# Nanobody mutations against an MmcQ/YjbR family protein

The target is an MmcQ/YjbR family DNA-binding protein from the Rhizobium/Agrobacterium group.

Target sequence: MTDSVDTIYARLKRLSAEANLPGVEESTSYGNPALKVGGKSFVAVKNNETVVLSVSIDDKERLIEMAPDIYYQTDHYVGWPSLPLRAGEISDAELKERLIGAWRFRAPKKLAARFQG

Starting nanobody, numbered sequentially along the chain: DVQLVESGGGLVQAGGSLRVSCAASGRTRDIAVMGWFRQAPGKEREFVAAIVWITGSTYYADSVKGRFTISRDSAKNTVYLQMNSLKPEDTAVYYCAADFYFDENYVYNEDDYDYWGQGTQVTVSS

Predicted starting complex, target first:
């Protein structure tokens, strides 16, 4: 089965809904399908293989070290709190956890404080 | 979290120069953009300048273009605002701001910055 941008985006929307993430809006980020909270993108579909997550630099480094088959970066992403991942290598359970973390990273503080996920 | 501390404010004569600094501490690795806003007595806080941390790209309010220069020292997690050709209307409290998110459409609006310093007073006399 070959993934597509639309299939990956549907997966992100489904997992975000399953996690009950409040305030999530569909949008675009630099022309890519994205999910936003408080006007800020926390995840986007880069292409038919790659999802880009918003994460802290410390978390990015840890994830790449622990699971380089899933998480990586190119020179373009060095220094940014943005983490490419291979959509075909990550389980739904792990991706849901990453989506919660990314949402929390970008969410307005008042909204994040009320969320119990 | 991020803590921002401004310094370098003071009294200067019109036509003079002044440099203000903002040192960041805490979760500084996650900073994507830092900037300066100012608030004159009885006025709304307004955008002055911003710098994108990774690229060094800069943005300026029209009122300060050609007179003010924003720069950064990555090793010290510090942003600078060099203010030249100062005018009495530049008198204000200058606030440092920072955020973990950068989008060129969001750089000008104070509501898009999560972290703020306490401000430093700049007074330009006639």
């Amino acid at each position: 089965m070959t993934d597509s941008v639309d299939t990956i985006y549907a997966r992100l929307k489904r997992l975000s809904a399953e996690a009950n993430l409040p305030g999530v809006e569909e949008s675009t980020s630099y022309g890519n399908p994205a999910l936003k909270v408080g006007g800020k993108s926390f995840v986007a579909v880069k292409n038919n293989e790659t999802v880009v997550l918003s994460v802290s630099i410390d978390d990015k480094e840890r994830l790449i070290e622990m699971a380089p088959d899933i998480y990586y970066q190119t020179d373009h992403y060095v220094g940014w709190p943005s983490l490419p991942l291979r959509a075909g290598e990550i389980s739904d359970a792990e991706l849901k956890e990453r989506l919660i973390g990314a949402w929390r990273f970008r969410a307005p503080k008042k909204l994040a404080a009320r969320f119990q996920g | 979290d991020v803590q921002l501390v401004e310094s370098g404010g003071g009294l200067v004569q019109a036509g003079g120069s002044l440099r203000v600094s903002c040192a960041a501490s805490g979760r500084t690795r996650d900073i994507a953009v830092m900037g300066w806003f100012r608030q004159a007595p009885g006025k709304e806080r307004e955008f002055v300048a911003a710098i994108v941390w990774i690229t060094g790209s800069t943005y300026y309010a029209d009122s300060v273009k050609g007179r003010f220069t924003i720069s950064r020292d990555s090793a010290k997690n510090t942003v600078y605002l060099q203010m030249n050709s100062l005018k009495p209307e530049d008198t204000a409290v200058y606030y440092c701001a920072a955020d973990f998110y950068f989008d060129e459409n969001y750089v000008y609006n104070e509501d898009d910055y999560d972290y703020w310093g306490q401000g430093t007073q700049v007074t330009v006399s006639s």

All structures and binding outcomes here are computed predictions, not laboratory measurements.

## Y101K

Problem: The nanobody's Tyr101, in CDR3, lies against target Lys40, Ser41 and Arg106 and hydrogen-bonds to the Ser41 backbone. What does Y101K do?

Solution: The variant ranks far lower than the starting design and cannot be placed reliably. Lysine probably suffers from losing the ring and bringing positive charge to a positive patch.

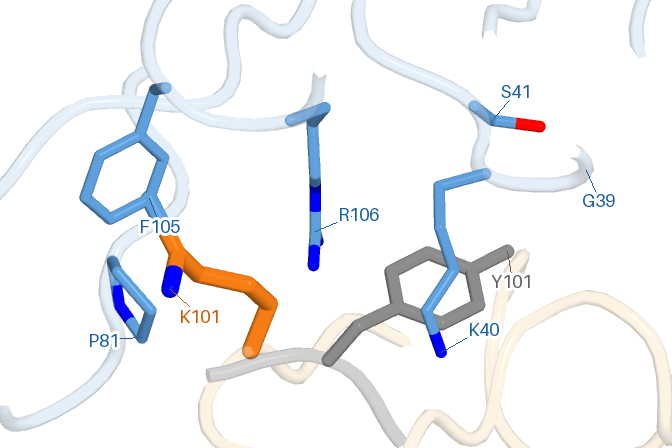
Y101K near target Lys40, Ser41 and Arg106, with the old side chain gray, the new one orange and target residues blue. Throughout, dashed lines are the polar contacts of just the one model drawn; the description keeps to bonds found in a majority of the models.

## V52N/Y101F

Problem: Val52 in CDR2 touches target Trp80, while Tyr101 bonds to target Ser41. How does V52N/Y101F fare?

Solution: It is computed to be highly unfavorable, with no dependable pose. A polar amide may suit tryptophan poorly, and phenylalanine lacks tyrosine's hydroxyl.

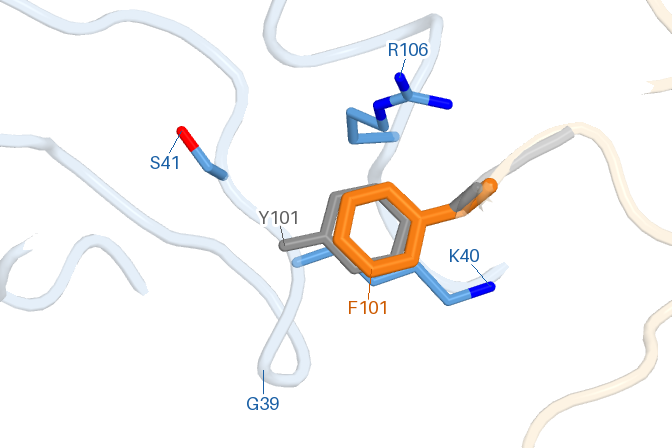
Y101F with target Lys40, Ser41 and Arg106.

## Y101D/D114G

Problem: Tyr101 rests on target Lys40, and Asp114 in CDR3 forms a salt bridge with that lysine. What follows from Y101D/D114G?

Solution: Binding is predicted to weaken greatly, and the pose becomes uncertain. An acid at 101 apparently cannot replace both the ring and the salt bridge.

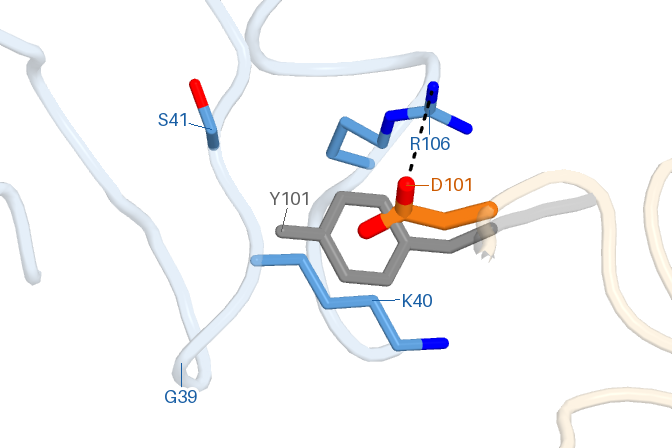
Y101D with target Lys40, Ser41 and Arg106.

## Y101F

Problem: Tyr101's hydroxyl reaches the backbone of target Ser41. What happens with Y101F alone?

Solution: The variant is inferior by the score. Phe101 still contacts target Lys40, Ser41 and Arg106, but the hydrogen bond disappears, suggesting that the hydroxyl itself matters.

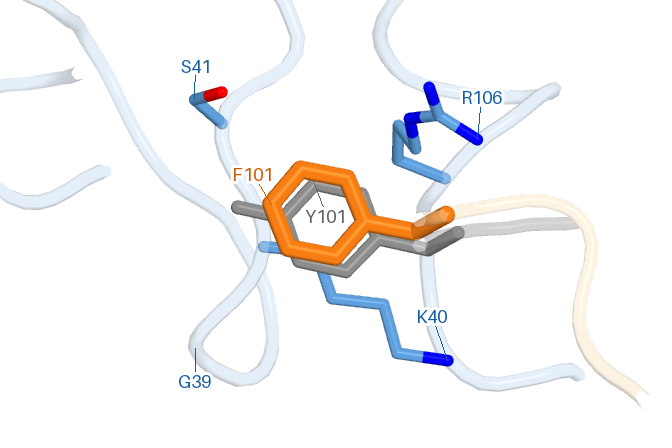
Y101F beside target Gly39, Lys40, Ser41 and Arg106.

## D30L/T55R

Problem: Asp30 in CDR1 meets target Ser56 and Phe105 and hydrogen-bonds to the Ile57 backbone. Thr55 in CDR2 grazes target Trp80. What does D30L/T55R do?

Solution: It is expected to hurt badly, and no trustworthy pose emerges. Leucine cannot make aspartate's hydrogen bond, though the bulky arginine could also be responsible.

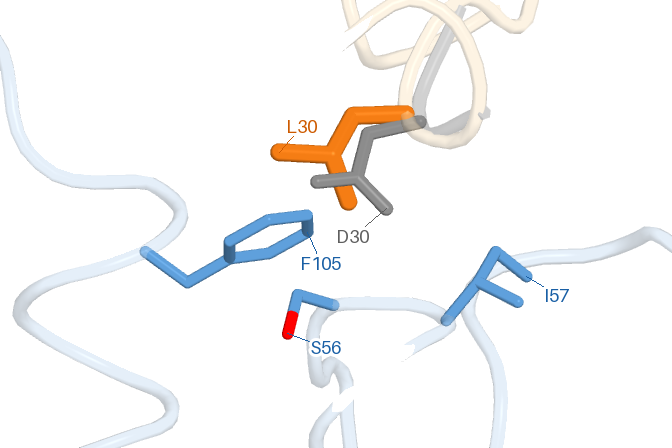
D30L, overlaid on the earlier pose, with target Ser56, Ile57 and Phe105.

## D99A/D114V

Problem: Asp99 and Asp114, both in CDR3, form salt bridges with target Lys40. How does D99A/D114V compare?

Solution: It ranks much lower, with its placement unresolved. Losing the negative charge around the lysine is the likely cause.

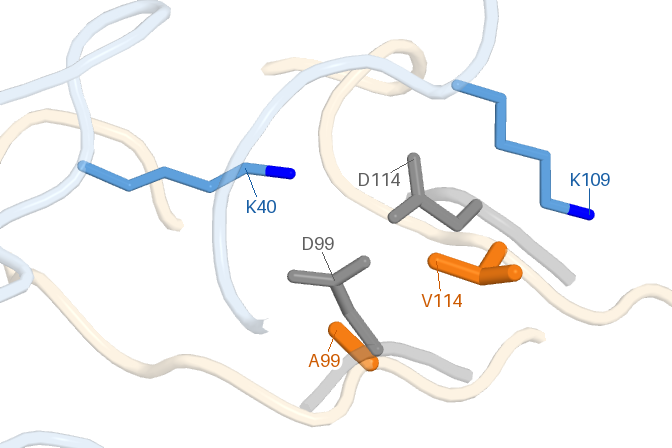
D99A and D114V with target Lys40 and Lys109.

## F102L/Y115R

Problem: In CDR3, Phe102 sits against target Trp80 and Tyr115 against target Lys109. What is the effect of F102L/Y115R?

Solution: The pair is computed to be very unfavorable and yields no reliable complex. Leucine gives up an aromatic contact and arginine may repel the lysine, so either could contribute.

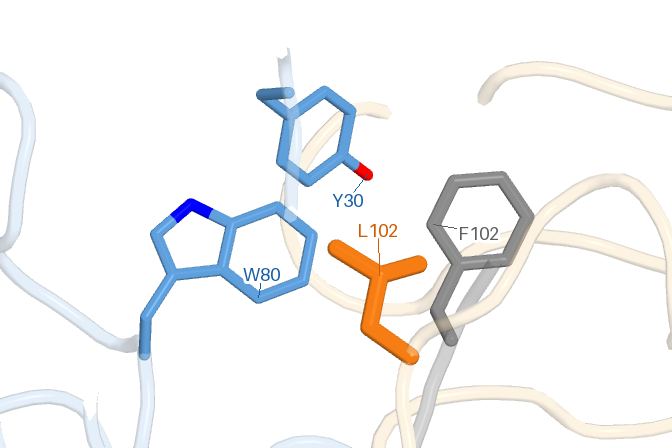
F102L, overlaid on the earlier pose, with target Tyr30 and Trp80.

## R27F

Problem: Arg27 in CDR1 only brushes target Ser56 and Phe105. What does R27F do?

Solution: The variant is far inferior by the score, and its pose is uncertain. Such light contacts do not explain a loss this large.

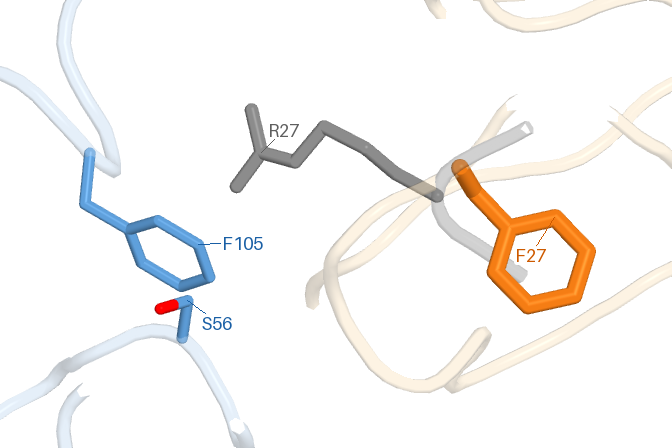
R27F, overlaid on the earlier pose, with target Ser56 and Phe105.

## I31T/D112E

Problem: Ile31 in CDR1 has no persistent target contact, and Asp112 in CDR3 grazes target Lys40. How does I31T/D112E fare?

Solution: It ranks lower. Thr31 makes no lasting contact either, while Glu112 shows a backbone hydrogen bond with target Lys40. These contacts leave the decline unexplained.

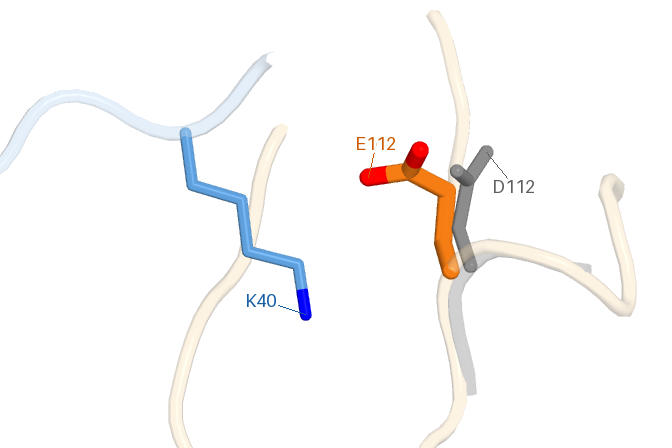
D112E with target Lys40.

## I54L/D114L

Problem: Ile54 in CDR2 lies on target Gly79 and Trp80, and Asp114 pairs with target Lys40. What comes of I54L/D114L?

Solution: Binding is predicted to weaken, with no dependable pose. The missing salt bridge is a plausible cause, but the reshaped side chain at 54 may share the blame.

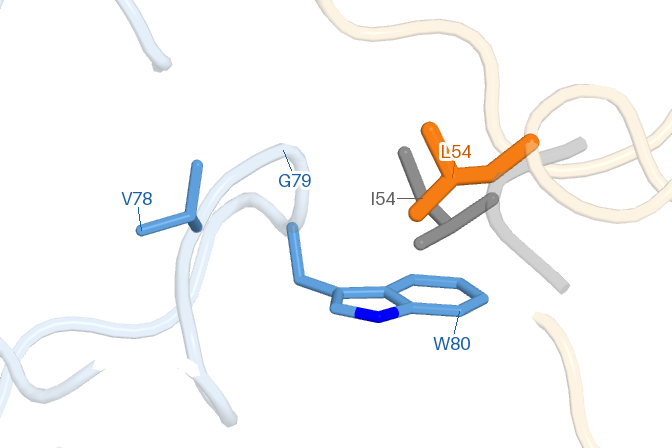
I54L with target Val78, Gly79 and Trp80.

## I54P

Problem: Ile54 covers the target loop at Gly79 and Trp80. What does I54P do?

Solution: It is predicted to strengthen binding and replaces the starting design as the running best. Pro54 keeps these contacts, and the nanobody's Ala32 now also meets Trp80. The compact, rigid proline may let the tryptophan settle closer to CDR1.

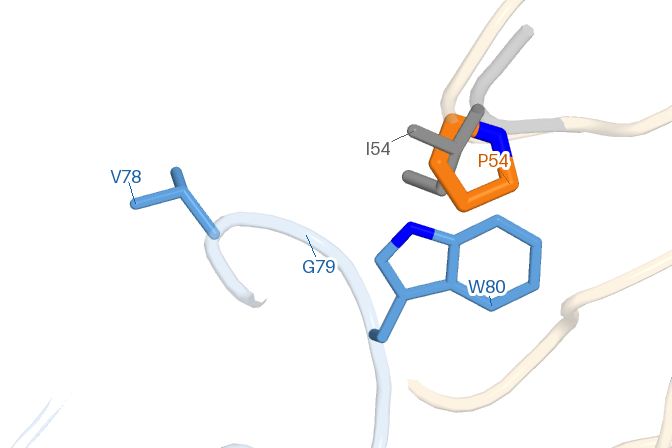
I54P with target Val78, Gly79 and Trp80.

## F100A/Y101M

Problem: Phe100 in CDR3 contacts target Phe105, and its backbone hydrogen-bonds to target Arg106. Tyr101 bonds to target Ser41. How does F100A/Y101M compare with the running best?

Solution: It ranks far lower and cannot be positioned with confidence. Removing both rings and the hydroxyl probably strips away much of CDR3's fit.

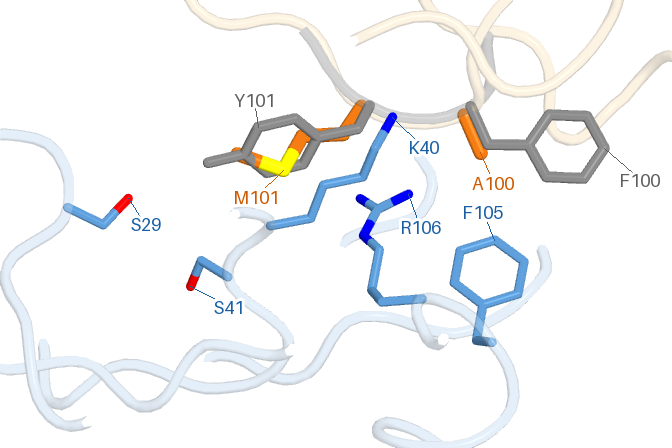
F100A and Y101M with target Lys40, Ser41, Phe105 and Arg106.

## V33I/D112M

Problem: Val33 in CDR1 makes no stable target contact, and Asp112 now has a backbone hydrogen bond with target Lys40. What does V33I/D112M do?

Solution: The variant is far superior by the score and becomes the running best, retaining Pro54. Ile33 has no regular target contact, and Met112 only skims target Gly39 and Lys40. The contacts do not account for the gain, and neither mutation can be credited alone.

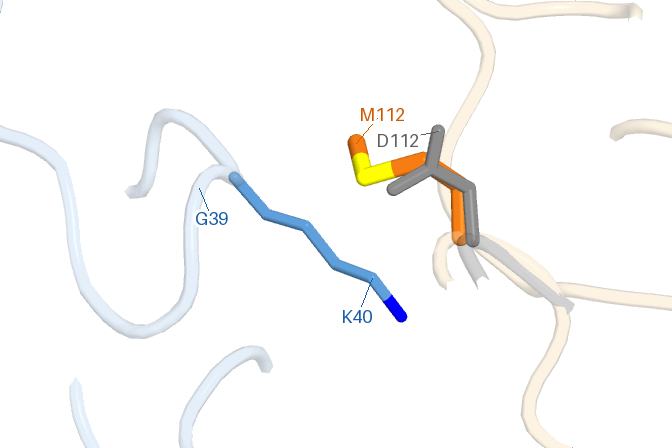
D112M with target Gly39 and Lys40.

## M112A

Problem: Met112 lightly touches target Gly39 and Lys40. What happens with M112A?

Solution: The mutation is expected to hurt. Ala112 grazes only Lys40, so methionine's reach may be useful, although this does not settle what Ile33 contributes.

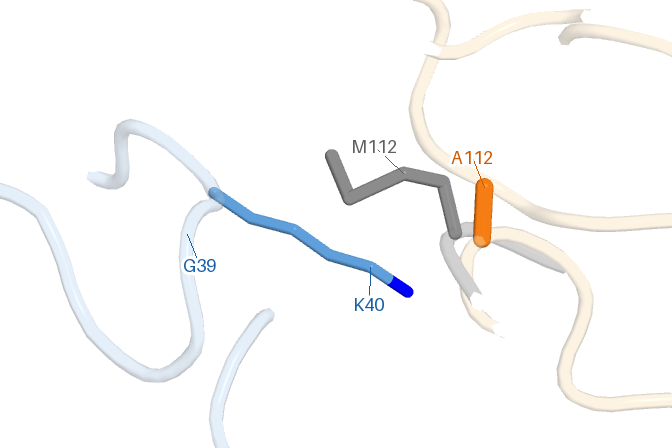
M112A with target Gly39 and Lys40.

## F102W

Problem: Phe102 leans on target Trp80. How does F102W fare?

Solution: It is computed to be unfavorable. Trp102 still contacts Trp80, so the reason is unclear; the larger ring may fit less comfortably.

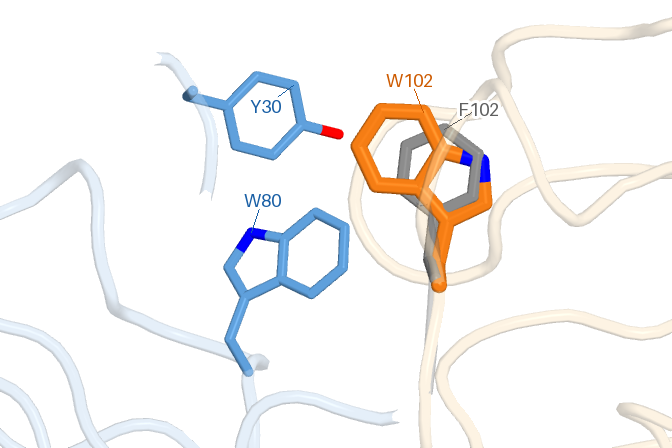
F102W with target Tyr30 and Trp80.

## D99G/Y115R

Problem: Asp99 pairs with target Lys40, while Tyr115 now only brushes target Lys109. What follows from D99G/Y115R?

Solution: Binding is predicted to weaken sharply. Gly99 has no lasting target contact, Arg115 puts positive charge near Lys109, and the nanobody's Phe100 loses its contact with target Phe105. Lost attraction and added repulsion probably combine to unsettle CDR3.

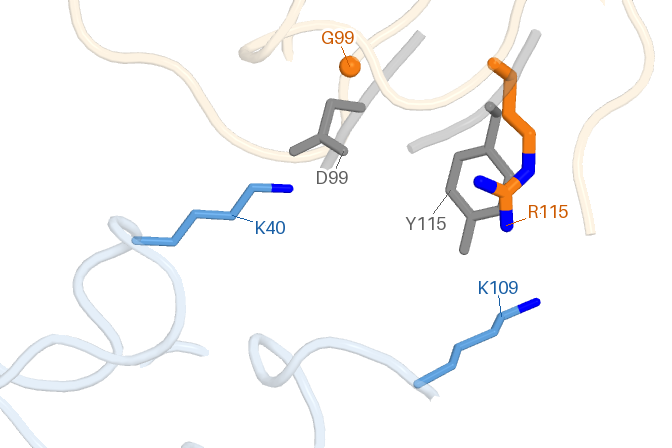
D99G and Y115R with target Lys40 and Lys109.

## D99N/Y101F

Problem: Asp99 supplies a salt bridge to target Lys40, and Tyr101 a hydrogen bond to target Ser41. What does D99N/Y101F do?

Solution: It ranks far lower, without a reliable pose. Both mutations roughly preserve shape, which points to the lost charge and hydroxyl as the cause.

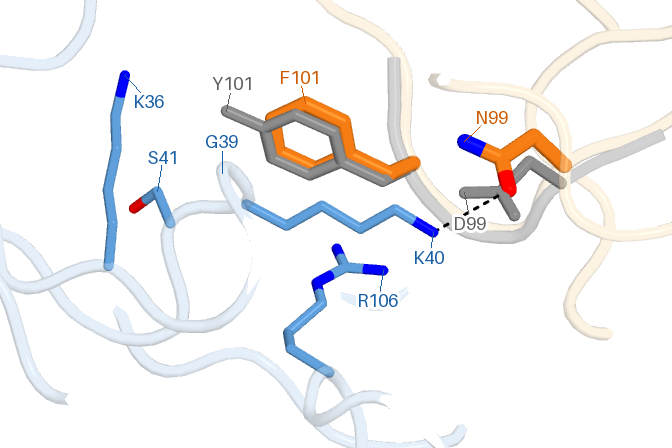
D99N and Y101F with target Lys36, Lys40, Ser41 and Arg106.

## The final design and what the target favors

The best design overall carries V33I/I54P/D112M. It ranks far higher than the start, and its interface is predicted with confidence.

Final sequence: DVQLVESGGGLVQAGGSLRVSCAASGRTRDIAIMGWFRQAPGKEREFVAAIVWPTGSTYYADSVKGRFTISRDSAKNTVYLQMNSLKPEDTAVYYCAADFYFDENYVYNEDMYDYWGQGTQVTVSS

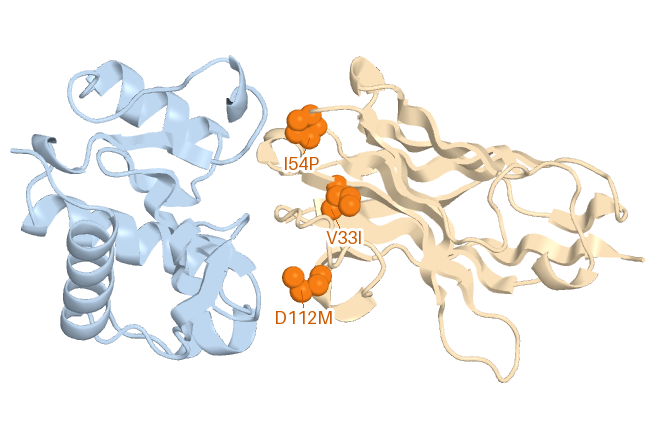
The final complex, with the target pale blue, the nanobody pale orange and side chains that differ from the start as orange spheres.

Around target Lys40, the predictions favor acidic side chains at nanobody positions 99 and 114, although neither was mutated alone. Position 101 favors tyrosine, with its ring against target Lys40 and Arg106 and its hydroxyl bonded to the Ser41 backbone. Next to it, Phe100 meets target Phe105.

Target Trp80 is best served in these models by the nanobody's nonpolar Ala32, Val52, Pro54 and Phe102. In CDR1, Asp30 bonds to the backbone of target Ile57, and the untested Arg29 forms salt bridges with target Asp58 and Glu61. Ile33 and Met112 are favored as a pair, despite little direct contact.

The predictions argue against positive charge at nanobody positions 101 and 115, removing the acids around target Lys40, enlarging the ring at 102, shortening Met112 to alanine, and replacing Arg27 with phenylalanine.